Nanobody substitutions at a helical site on a DUF1844 protein

The target is a DUF1844 domain-containing protein from Actinomycetota. Its site is a mostly helical surface on which hydrophobic side chains mingle with polar and acidic ones.

Target sequence: MSDDFLGDELDGSGHADGDSTALSEAQAALDDARRRIAEAPAQVVVVNHVMGLYELAAIHLSSTPPKLTEASLAIDAMAAIVERLGERLGEHTETMRDALGNIQMVFVALQSKQG

Starting nanobody (VHH) sequence: QVQLVESGGGLVQPGGSLRLSCVASGFLALLNPYNDTGWFRQAPGKEREGLSRIRGDSDGSTSYSDSVKGRFTISRDNAKNTVYLQMNSLKPEDTAVYYCARSVQFFPLAGDYAYWGQGTQVTVSS

Predicted starting complex, target first:
């Protein structure tokens, strides 16, 4: 990673008109993000979201103590997407299935330790 | 207790070799096969420089900056939750603190490195 561009807040004046400037900049950022998403193949974006659910589960499973109920929601959501889409995930199919299996095994292992 | 930990740094003569290790713990260990891992360095008074990356895809594809291509090799051992940087033909200008980092997966932030180790010092001098 080269630069962490946080950007200067362009106008922190606090005037009511200053609020409209911040809204215009926020809208421009949203429009740019939509364009980038629209240009990416949908399969890639979906795989990223699936791996986001994997990450959510991993975070909860790594809590002290593990948050099994929170993790199970993330895992179940991931499973639903991976199982429904199957080969529609293209070249990522086996990686997604592997990740799902892995996080499920971690869940079971942690659940058994709470016995 | 969730962290990336670099090791393997030290003092070495020009032309020598070192192997750095990046060991993940906690949820970061679970990301080892799936998220990208990169090696970076920062010398005193300079900006942090990206050196190498191993992708989380099934091929484990790698890339290198021009400054280290041919001399450094990145590799991954998922069983040990570890990513390595083999550094050969070291030069005084390789002196820096070396960091490993792990990417996030969320679009549009995919590829941005959000999880960082504390760094390990490498000093190349005669």
């Amino acid at each position: 990673m080269s630069d962490d561009f946080l950007g200067d807040e362009l106008d922190g004046s606090g005037h009511a008109d200053g609020d409209s400037t911040a809204l215009s900049e926020a809208q421009a950022a949203l429009d740019d993000a939509r364009r980038r998403i629209a240009e990416a193949p949908a399969q890639v974006v979906v795989v990223n979201h699936v791996m986001g659910l994997y990450e959510l589960a991993a975070i909860h499973l790594s809590s002290t103590p593990p948050k099994l109920t929170e993790a199970s929601l993330a895992i179940d959501a991931m499973a639903a997407i991976v199982e429904r889409l199957g080969e529609r995930l293209g070249e990522h199919t086996e990686t997604m299935r592997d990740a799902l299996g892995n996080i499920q095994m971690v869940f079971v292992a942690l659940q058994s330790k709470q016995g | 207790q969730v962290q990336l930990v670099e090791s393997g740094g030290g003092l070495v003569q020009p032309g020598g070799s070192l192997r750095l290790s990046c060991v993940a713990s906690g949820f970061l260990a679970l990301l080892n096969p799936y998220n990208d891992t990169g090696w970076f360095r920062q010398a005193p008074g300079k900006e942090r420089e990206g050196l190498s990356r191993i992708r989380g895809d099934s091929d484990g594809s790698t890339s290198y900056s021009d400054s280290v291509k041919g001399r450094f090799t990145i590799s991954r051992d998922n069983a040990k939750n570890t990513v390595y940087l083999q550094m050969n033909s070291l030069k005084p200008e390789d002196t820096a603190v070396y960091y490993c980092a792990r990417s996030v997966q969320f679009f549009p932030l995919a590829g941005d490195y959000a999880y960082w180790g504390q760094g390990t010092q490498v000093t190349v001098s005669s």

Numbering is sequential along each chain and follows no antibody scheme. The site takes in target R36, helical residues from V44 to S62 and from H92 to V106, and loop residues D4, F5 and D8. All structures and binding effects here come from computation, not experiment. Each mutant is made from, and compared with, the parent sequence, meaning the best nanobody so far.

Y115T, in CDR3, is predicted to bind worse than the starting sequence. An aromatic ring gives way to a short, branched side chain, but neither nanobody docks reliably, so contacts cannot explain the loss.

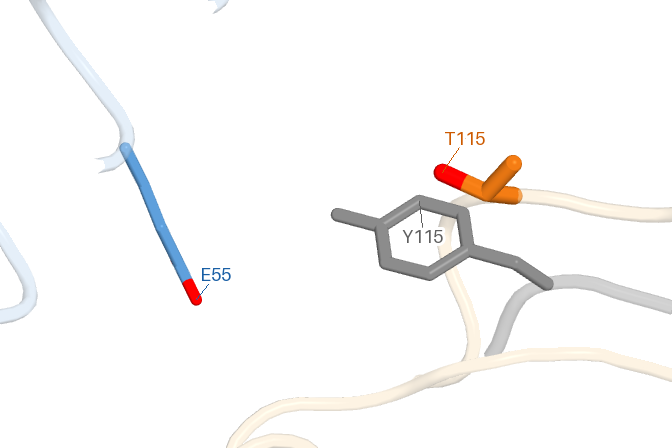
Y115T near target E55, with the old side chain in gray, the new one in orange and the target residue in blue. Here and below, any dashes link polar atoms that lie close in one sampled model; a bond that most other predictions lack is treated as absent in the text.

F107S, also in CDR3, comes out behind in the prediction. Serine offers far less hydrophobic surface than phenylalanine, though with both complexes poorly defined, no particular contact can be blamed.

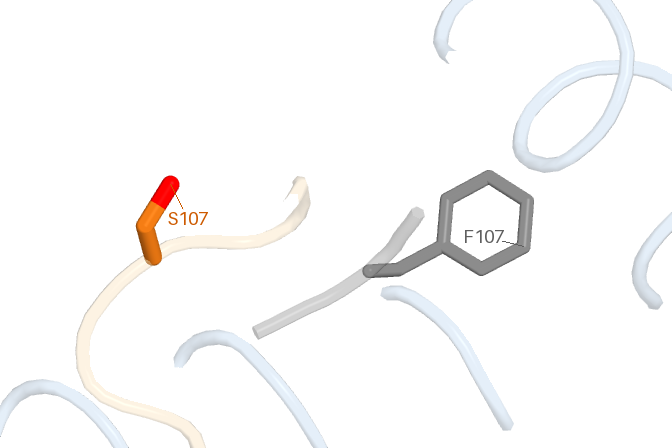
F107S, with the old binder laid onto the new pose and no target residue near enough to draw.

With Y34N in CDR1, the modelled interface deteriorates. Asparagine can still form hydrogen bonds but lacks the ring and its reach. Again there is no dependable pose to interpret, and the starting sequence remains the parent.

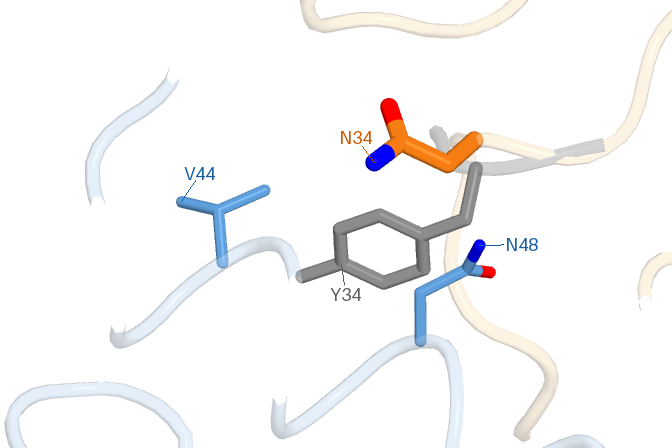
Y34N with target V44 and N48, the old binder superposed on the new pose.

D57G+L109Y, in CDR2 and CDR3 respectively, is predicted to bind better and becomes the parent sequence. The nanobody now adopts a defined pose, yet its G57 only grazes target T95 and its Y109 has no consistent partner. These contacts do not explain the gain, and neither substitution can take the credit alone.

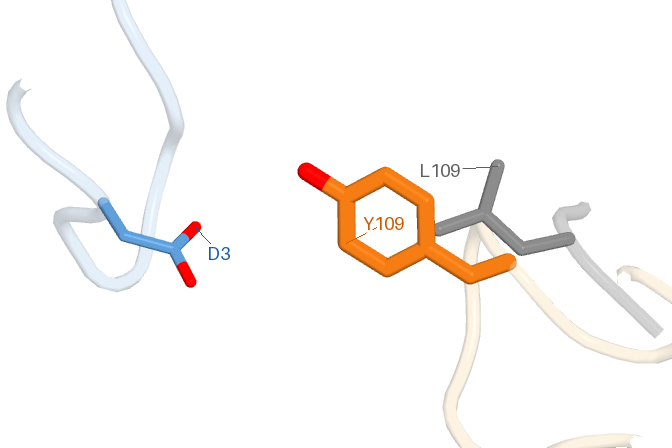
L109Y with target D3, the old binder laid onto the new pose.

G57Q is computed to be unfavorable. The parent's glycine lies just within reach of target T95, and with glutamine there the docking becomes uncertain. CDR2 may need the small size or backbone freedom of glycine, which the original aspartate also lacks.

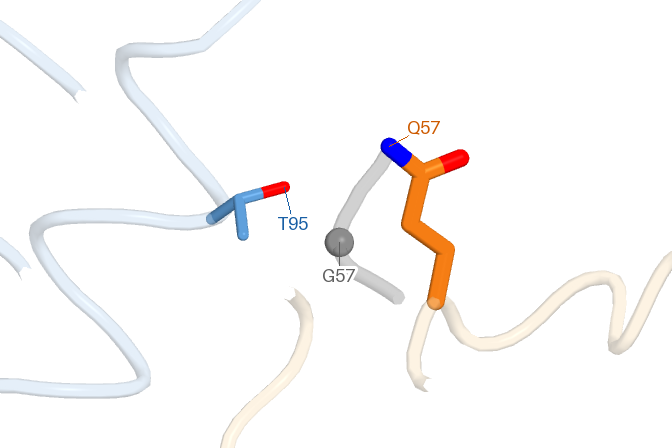
G57Q beside target T95.

G26T+Y109L, which alters CDR1 and restores the CDR3 leucine, is predicted to bind worse. In the parent, G26 brushes target S62 and Y109 makes no lasting contact, while the mutant has no settled placement. Either substitution could be responsible, so the value of the tyrosine remains open.

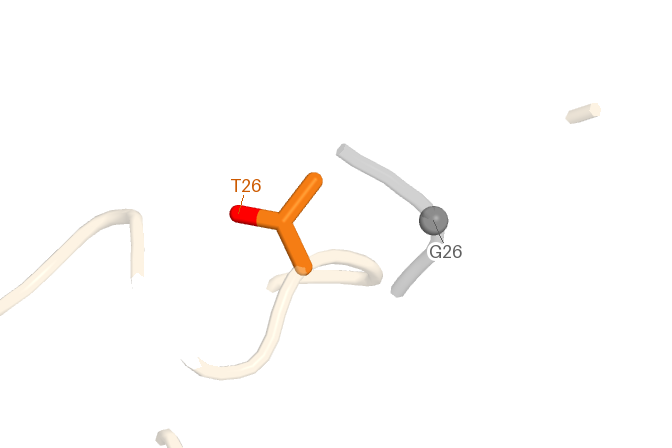
G26T, with the mutant laid onto the earlier pose and no target residue close enough to show.

The modelled interface deteriorates with F106N in CDR3. The parent's phenylalanine rests against target G52, E55, L56 and I59, and the asparagine mutant no longer docks convincingly. A small amide is probably a poor cover for this largely nonpolar stretch.

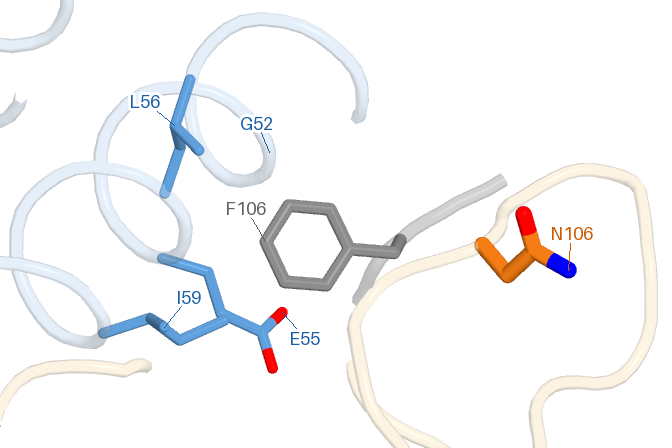
F106N with target G52, E55, L56 and I59.

N35F, in CDR1, comes out ahead in the prediction and is carried forward. Where asparagine only skims target E55, phenylalanine lies against M51, Y54 and E55, and the nanobody shifts its pose. Methionine and tyrosine are good partners for an aromatic ring, so burial of nonpolar surface is the likely source of the gain.

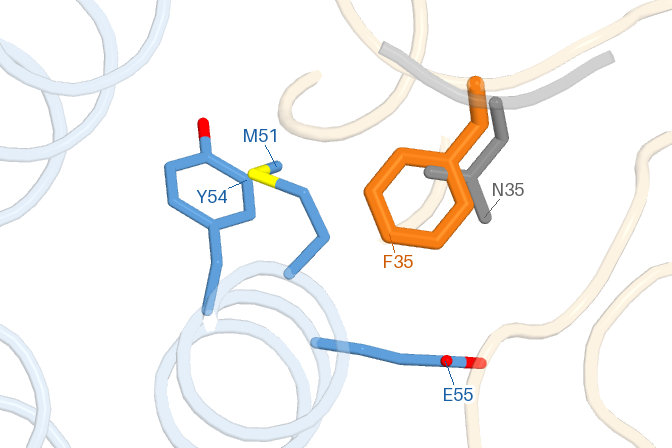
N35F with target M51, Y54 and E55.

The CDR1 mutant L30S+Y34H is predicted to bind far worse. In the parent, L30 touches target A58 and hydrogen bonds through its backbone to target Y54. Nanobody Y34 nestles among target M51, Y54, T95, D98 and A99, with a hydrogen bond to D98. The mutant loses its defined pose, plausibly because both side chains become smaller and more polar, but their shares cannot be separated.

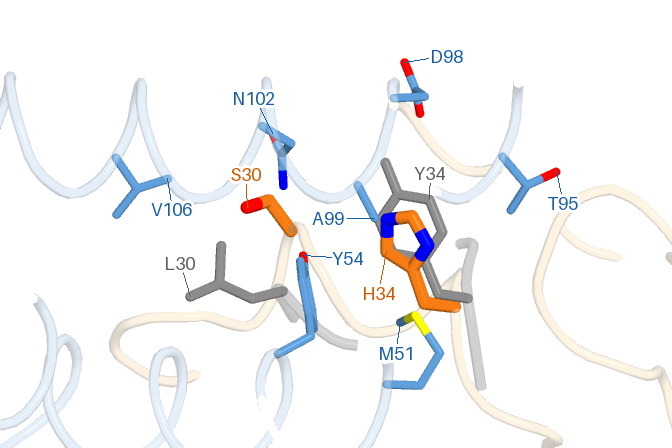
L30S+Y34H laid onto the earlier pose, with target M51, Y54, T95, D98, A99, N102 and V106.

Y34R is computed to be strongly unfavorable. Arginine could in principle pair with target D98, but no reliable complex emerges. A flexible, charged side chain presumably cannot replace the tyrosine ring against target M51, Y54 and A99.

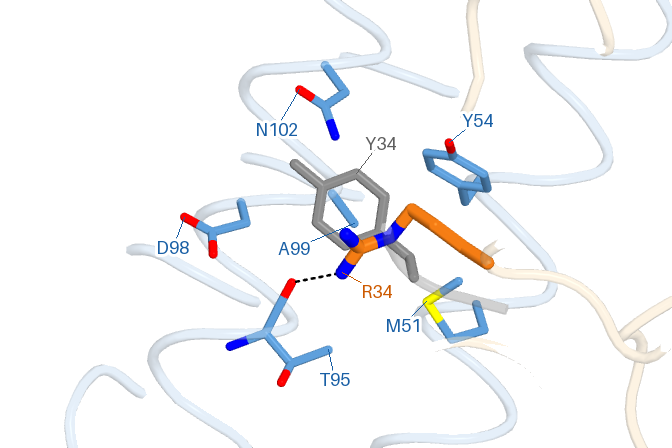
Y34R among target M51, Y54, T95, D98, A99 and N102.

Y34N, now made in a parent carrying F35, comes out far behind in the prediction. The pose again becomes undefined. Asparagine seems too short to fill the tyrosine's space and reach target D98, a reading consistent with its cost in the starting sequence.

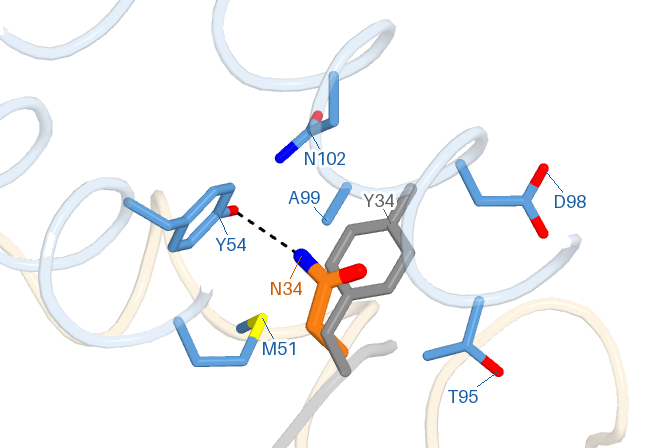
Y34N with target M51, Y54, T95, D98, A99 and N102.

F27L, in CDR1, leaves predicted binding about the same. Although the pose moves, leucine keeps both the packing against target A58 and I59 and the backbone hydrogen bond to S62. Hydrophobic bulk appears sufficient here, with or without a ring. The parent sequence retains F27.

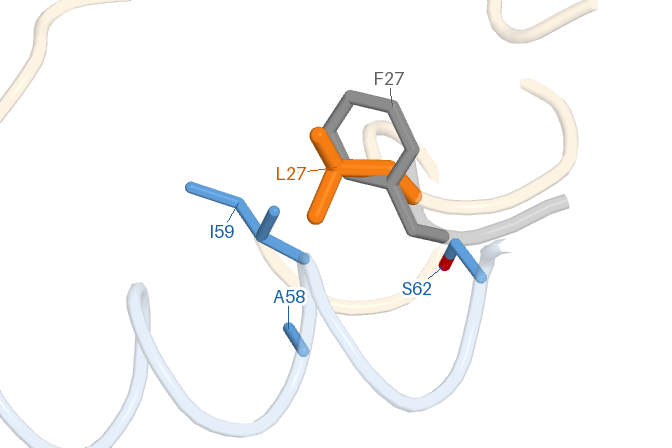
F27L beside target A58, I59 and S62.

With V104G in CDR3, the modelled interface improves, and this mutant becomes the parent sequence. Valine and glycine both make only glancing contact with target E55, so local contacts do not account for the result. The pose shifts, and glycine may allow the loop to settle more comfortably.

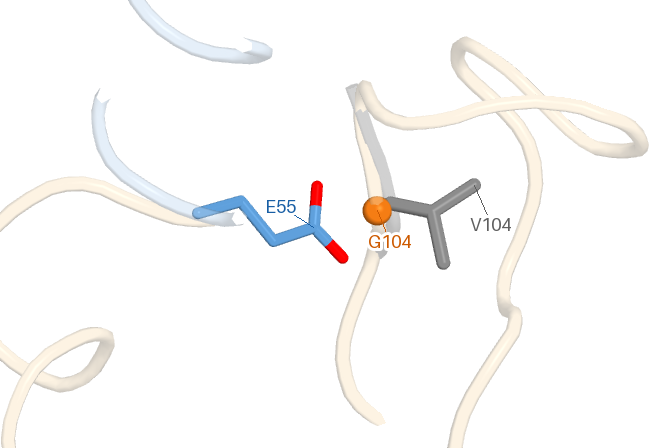
V104G near target E55, the old binder superposed on the new pose.

F35I+Q105S, spanning CDR1 and CDR3, is predicted to bind much worse. The parent's F35 covers target M51, Y54 and E55, while its Q105 lies along N48, M51 and G52 and makes a backbone hydrogen bond to E55. The mutant cannot be placed with confidence. Shortening both side chains probably strips packing from around target M51, although either change might dominate.

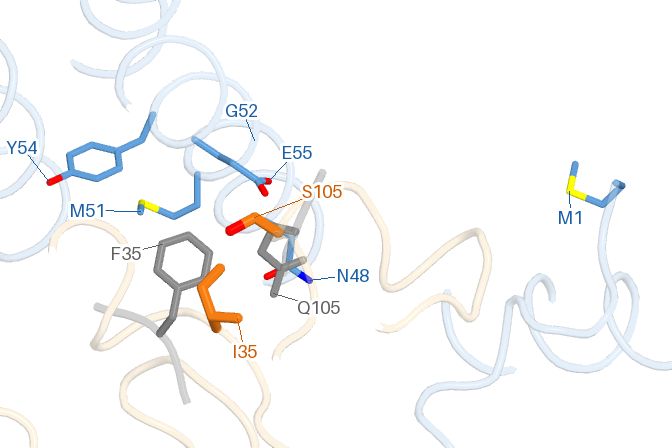
F35I+Q105S with target M1, N48, M51, G52, Y54 and E55.

D36P, in CDR1, comes out far ahead in the prediction and joins the parent sequence. Neither aspartate nor proline holds a steady contact with the target, but the pose changes. Nanobody F106 gains packing against target V47, M51 and T95, while F35 gives up target E55 and Q105 gives up target N48 and M51. The effect therefore looks indirect: restricting the backbone, removing a charge, or both may help seat F106 on a hydrophobic patch.

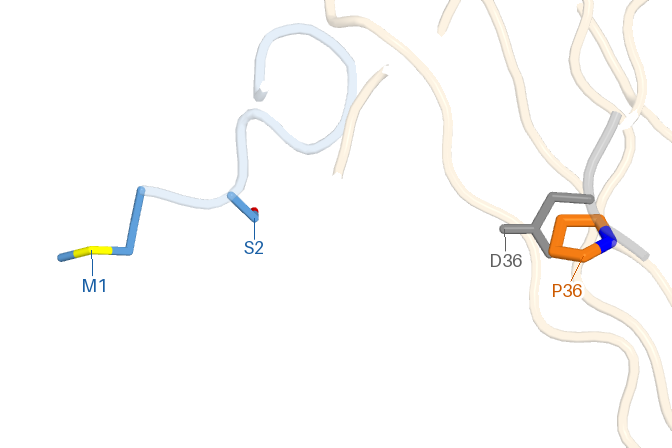
D36P with target M1 and S2.

When Y34R is made in this proline-bearing parent, the modelled interface deteriorates sharply. This time a pose survives. Arginine forms a salt bridge with target D98 and lies against Y54, A99 and N102, and nanobody L30 picks up target V106. The tyrosine's contacts with target M51 and T95 are gone, however, and the charge pair apparently cannot compensate for the missing ring.

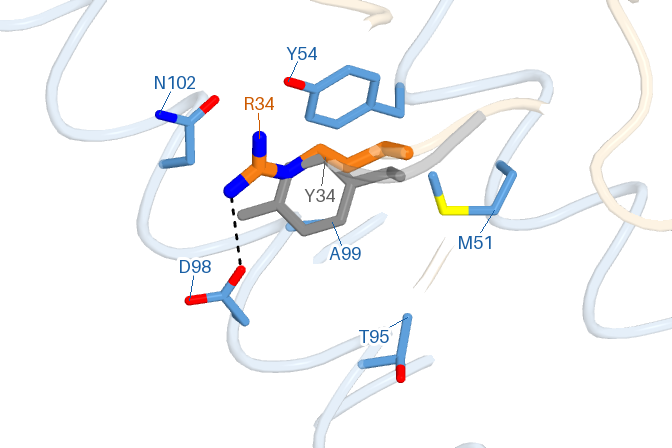
Y34R shown with target M51, Y54, T95, D98, A99 and N102.

F107Y, in CDR3, comes out about level in the prediction and is not kept. Phenylalanine contacts target V44, V47, N48 and H92. Tyrosine preserves the backbone hydrogen bond to N48 and adds a hydrogen bond to H92, but loses the packing on V47 and N48. The gain and loss seem to cancel.

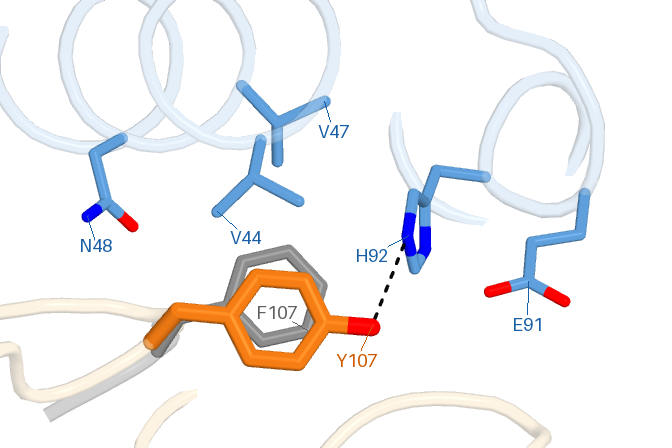
F107Y with target V44, V47, N48, E91 and H92.

Y109W, in the same loop, is computed to be roughly neutral, so tyrosine stays. In this pose Y109 leans on target R36, and tryptophan keeps that contact while extending to A40. Either ring can lie against an arginine, and the extra surface appears to add little.

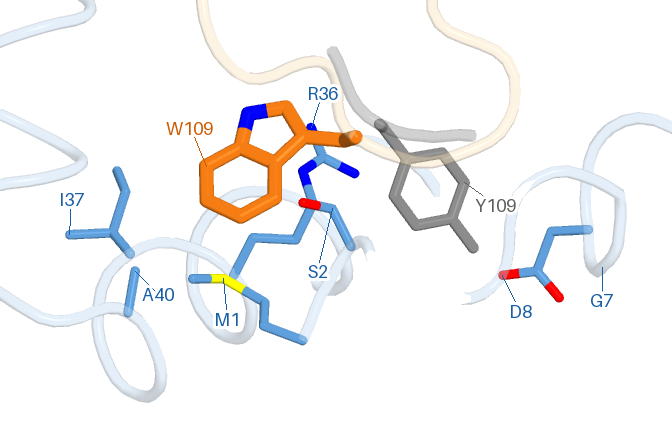
Y109W with target M1, S2, G7, D8, R36, I37 and A40.

The best design overall is N35F+D36P+D57G+V104G+L109Y. It is predicted to bind far better than the starting nanobody, and its interface is modelled with confidence.

Final sequence: QVQLVESGGGLVQPGGSLRLSCVASGFLALLNPYFPTGWFRQAPGKEREGLSRIRGGSDGSTSYSDSVKGRFTISRDNAKNTVYLQMNSLKPEDTAVYYCARSGQFFPYAGDYAYWGQGTQVTVSS

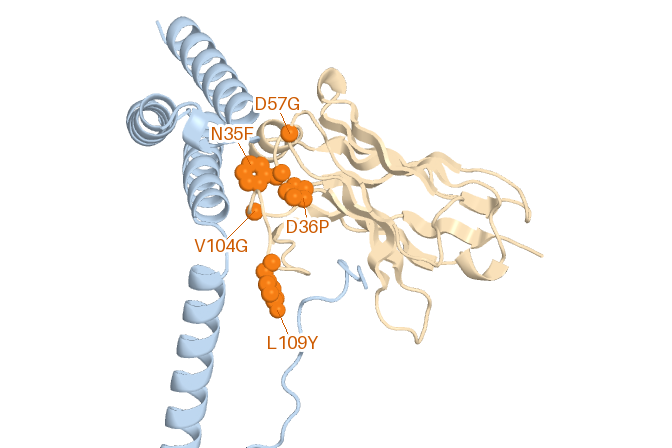
The whole final complex, with the target in pale blue, the nanobody in pale orange and side chains that differ from the start as orange spheres.

Against this target, the predictions favor aromatic side chains from CDR1 and CDR3 gathered around target M51 and its helical neighbors. Nanobody position 34 prefers tyrosine, which combines ring packing with a hydrogen bond to target D98. Phenylalanine suits position 35, against target M51 and Y54, and position 106, against target V47, M51, T95 and M96. Position 107 accepts phenylalanine or tyrosine beside target V44 and H92, and the backbones of both 106 and 107 hydrogen bond to target N48.

Around this core, nanobody position 27 takes phenylalanine or leucine against target A58 and I59, and position 109 takes tyrosine or tryptophan against target R36. Nanobody L30 and L31 cover the stretch bearing target Y54, E55 and A58. Nanobody Y115 hydrogen bonds to target E55, and R53 forms a salt bridge with target D4, although no mutant tests L31 or R53. The models also favor proline at 36 and glycine at 57 and 104, which make little or no contact and probably act through loop shape.

The substitutions to avoid, as the predictions have it, are those that trade the aromatics at 34, 106, 107 or 115 for small polar residues, along with arginine at 34, even when it reaches target D98. An added hydrogen bond or salt bridge brings no computed benefit here when it comes at the expense of existing packing.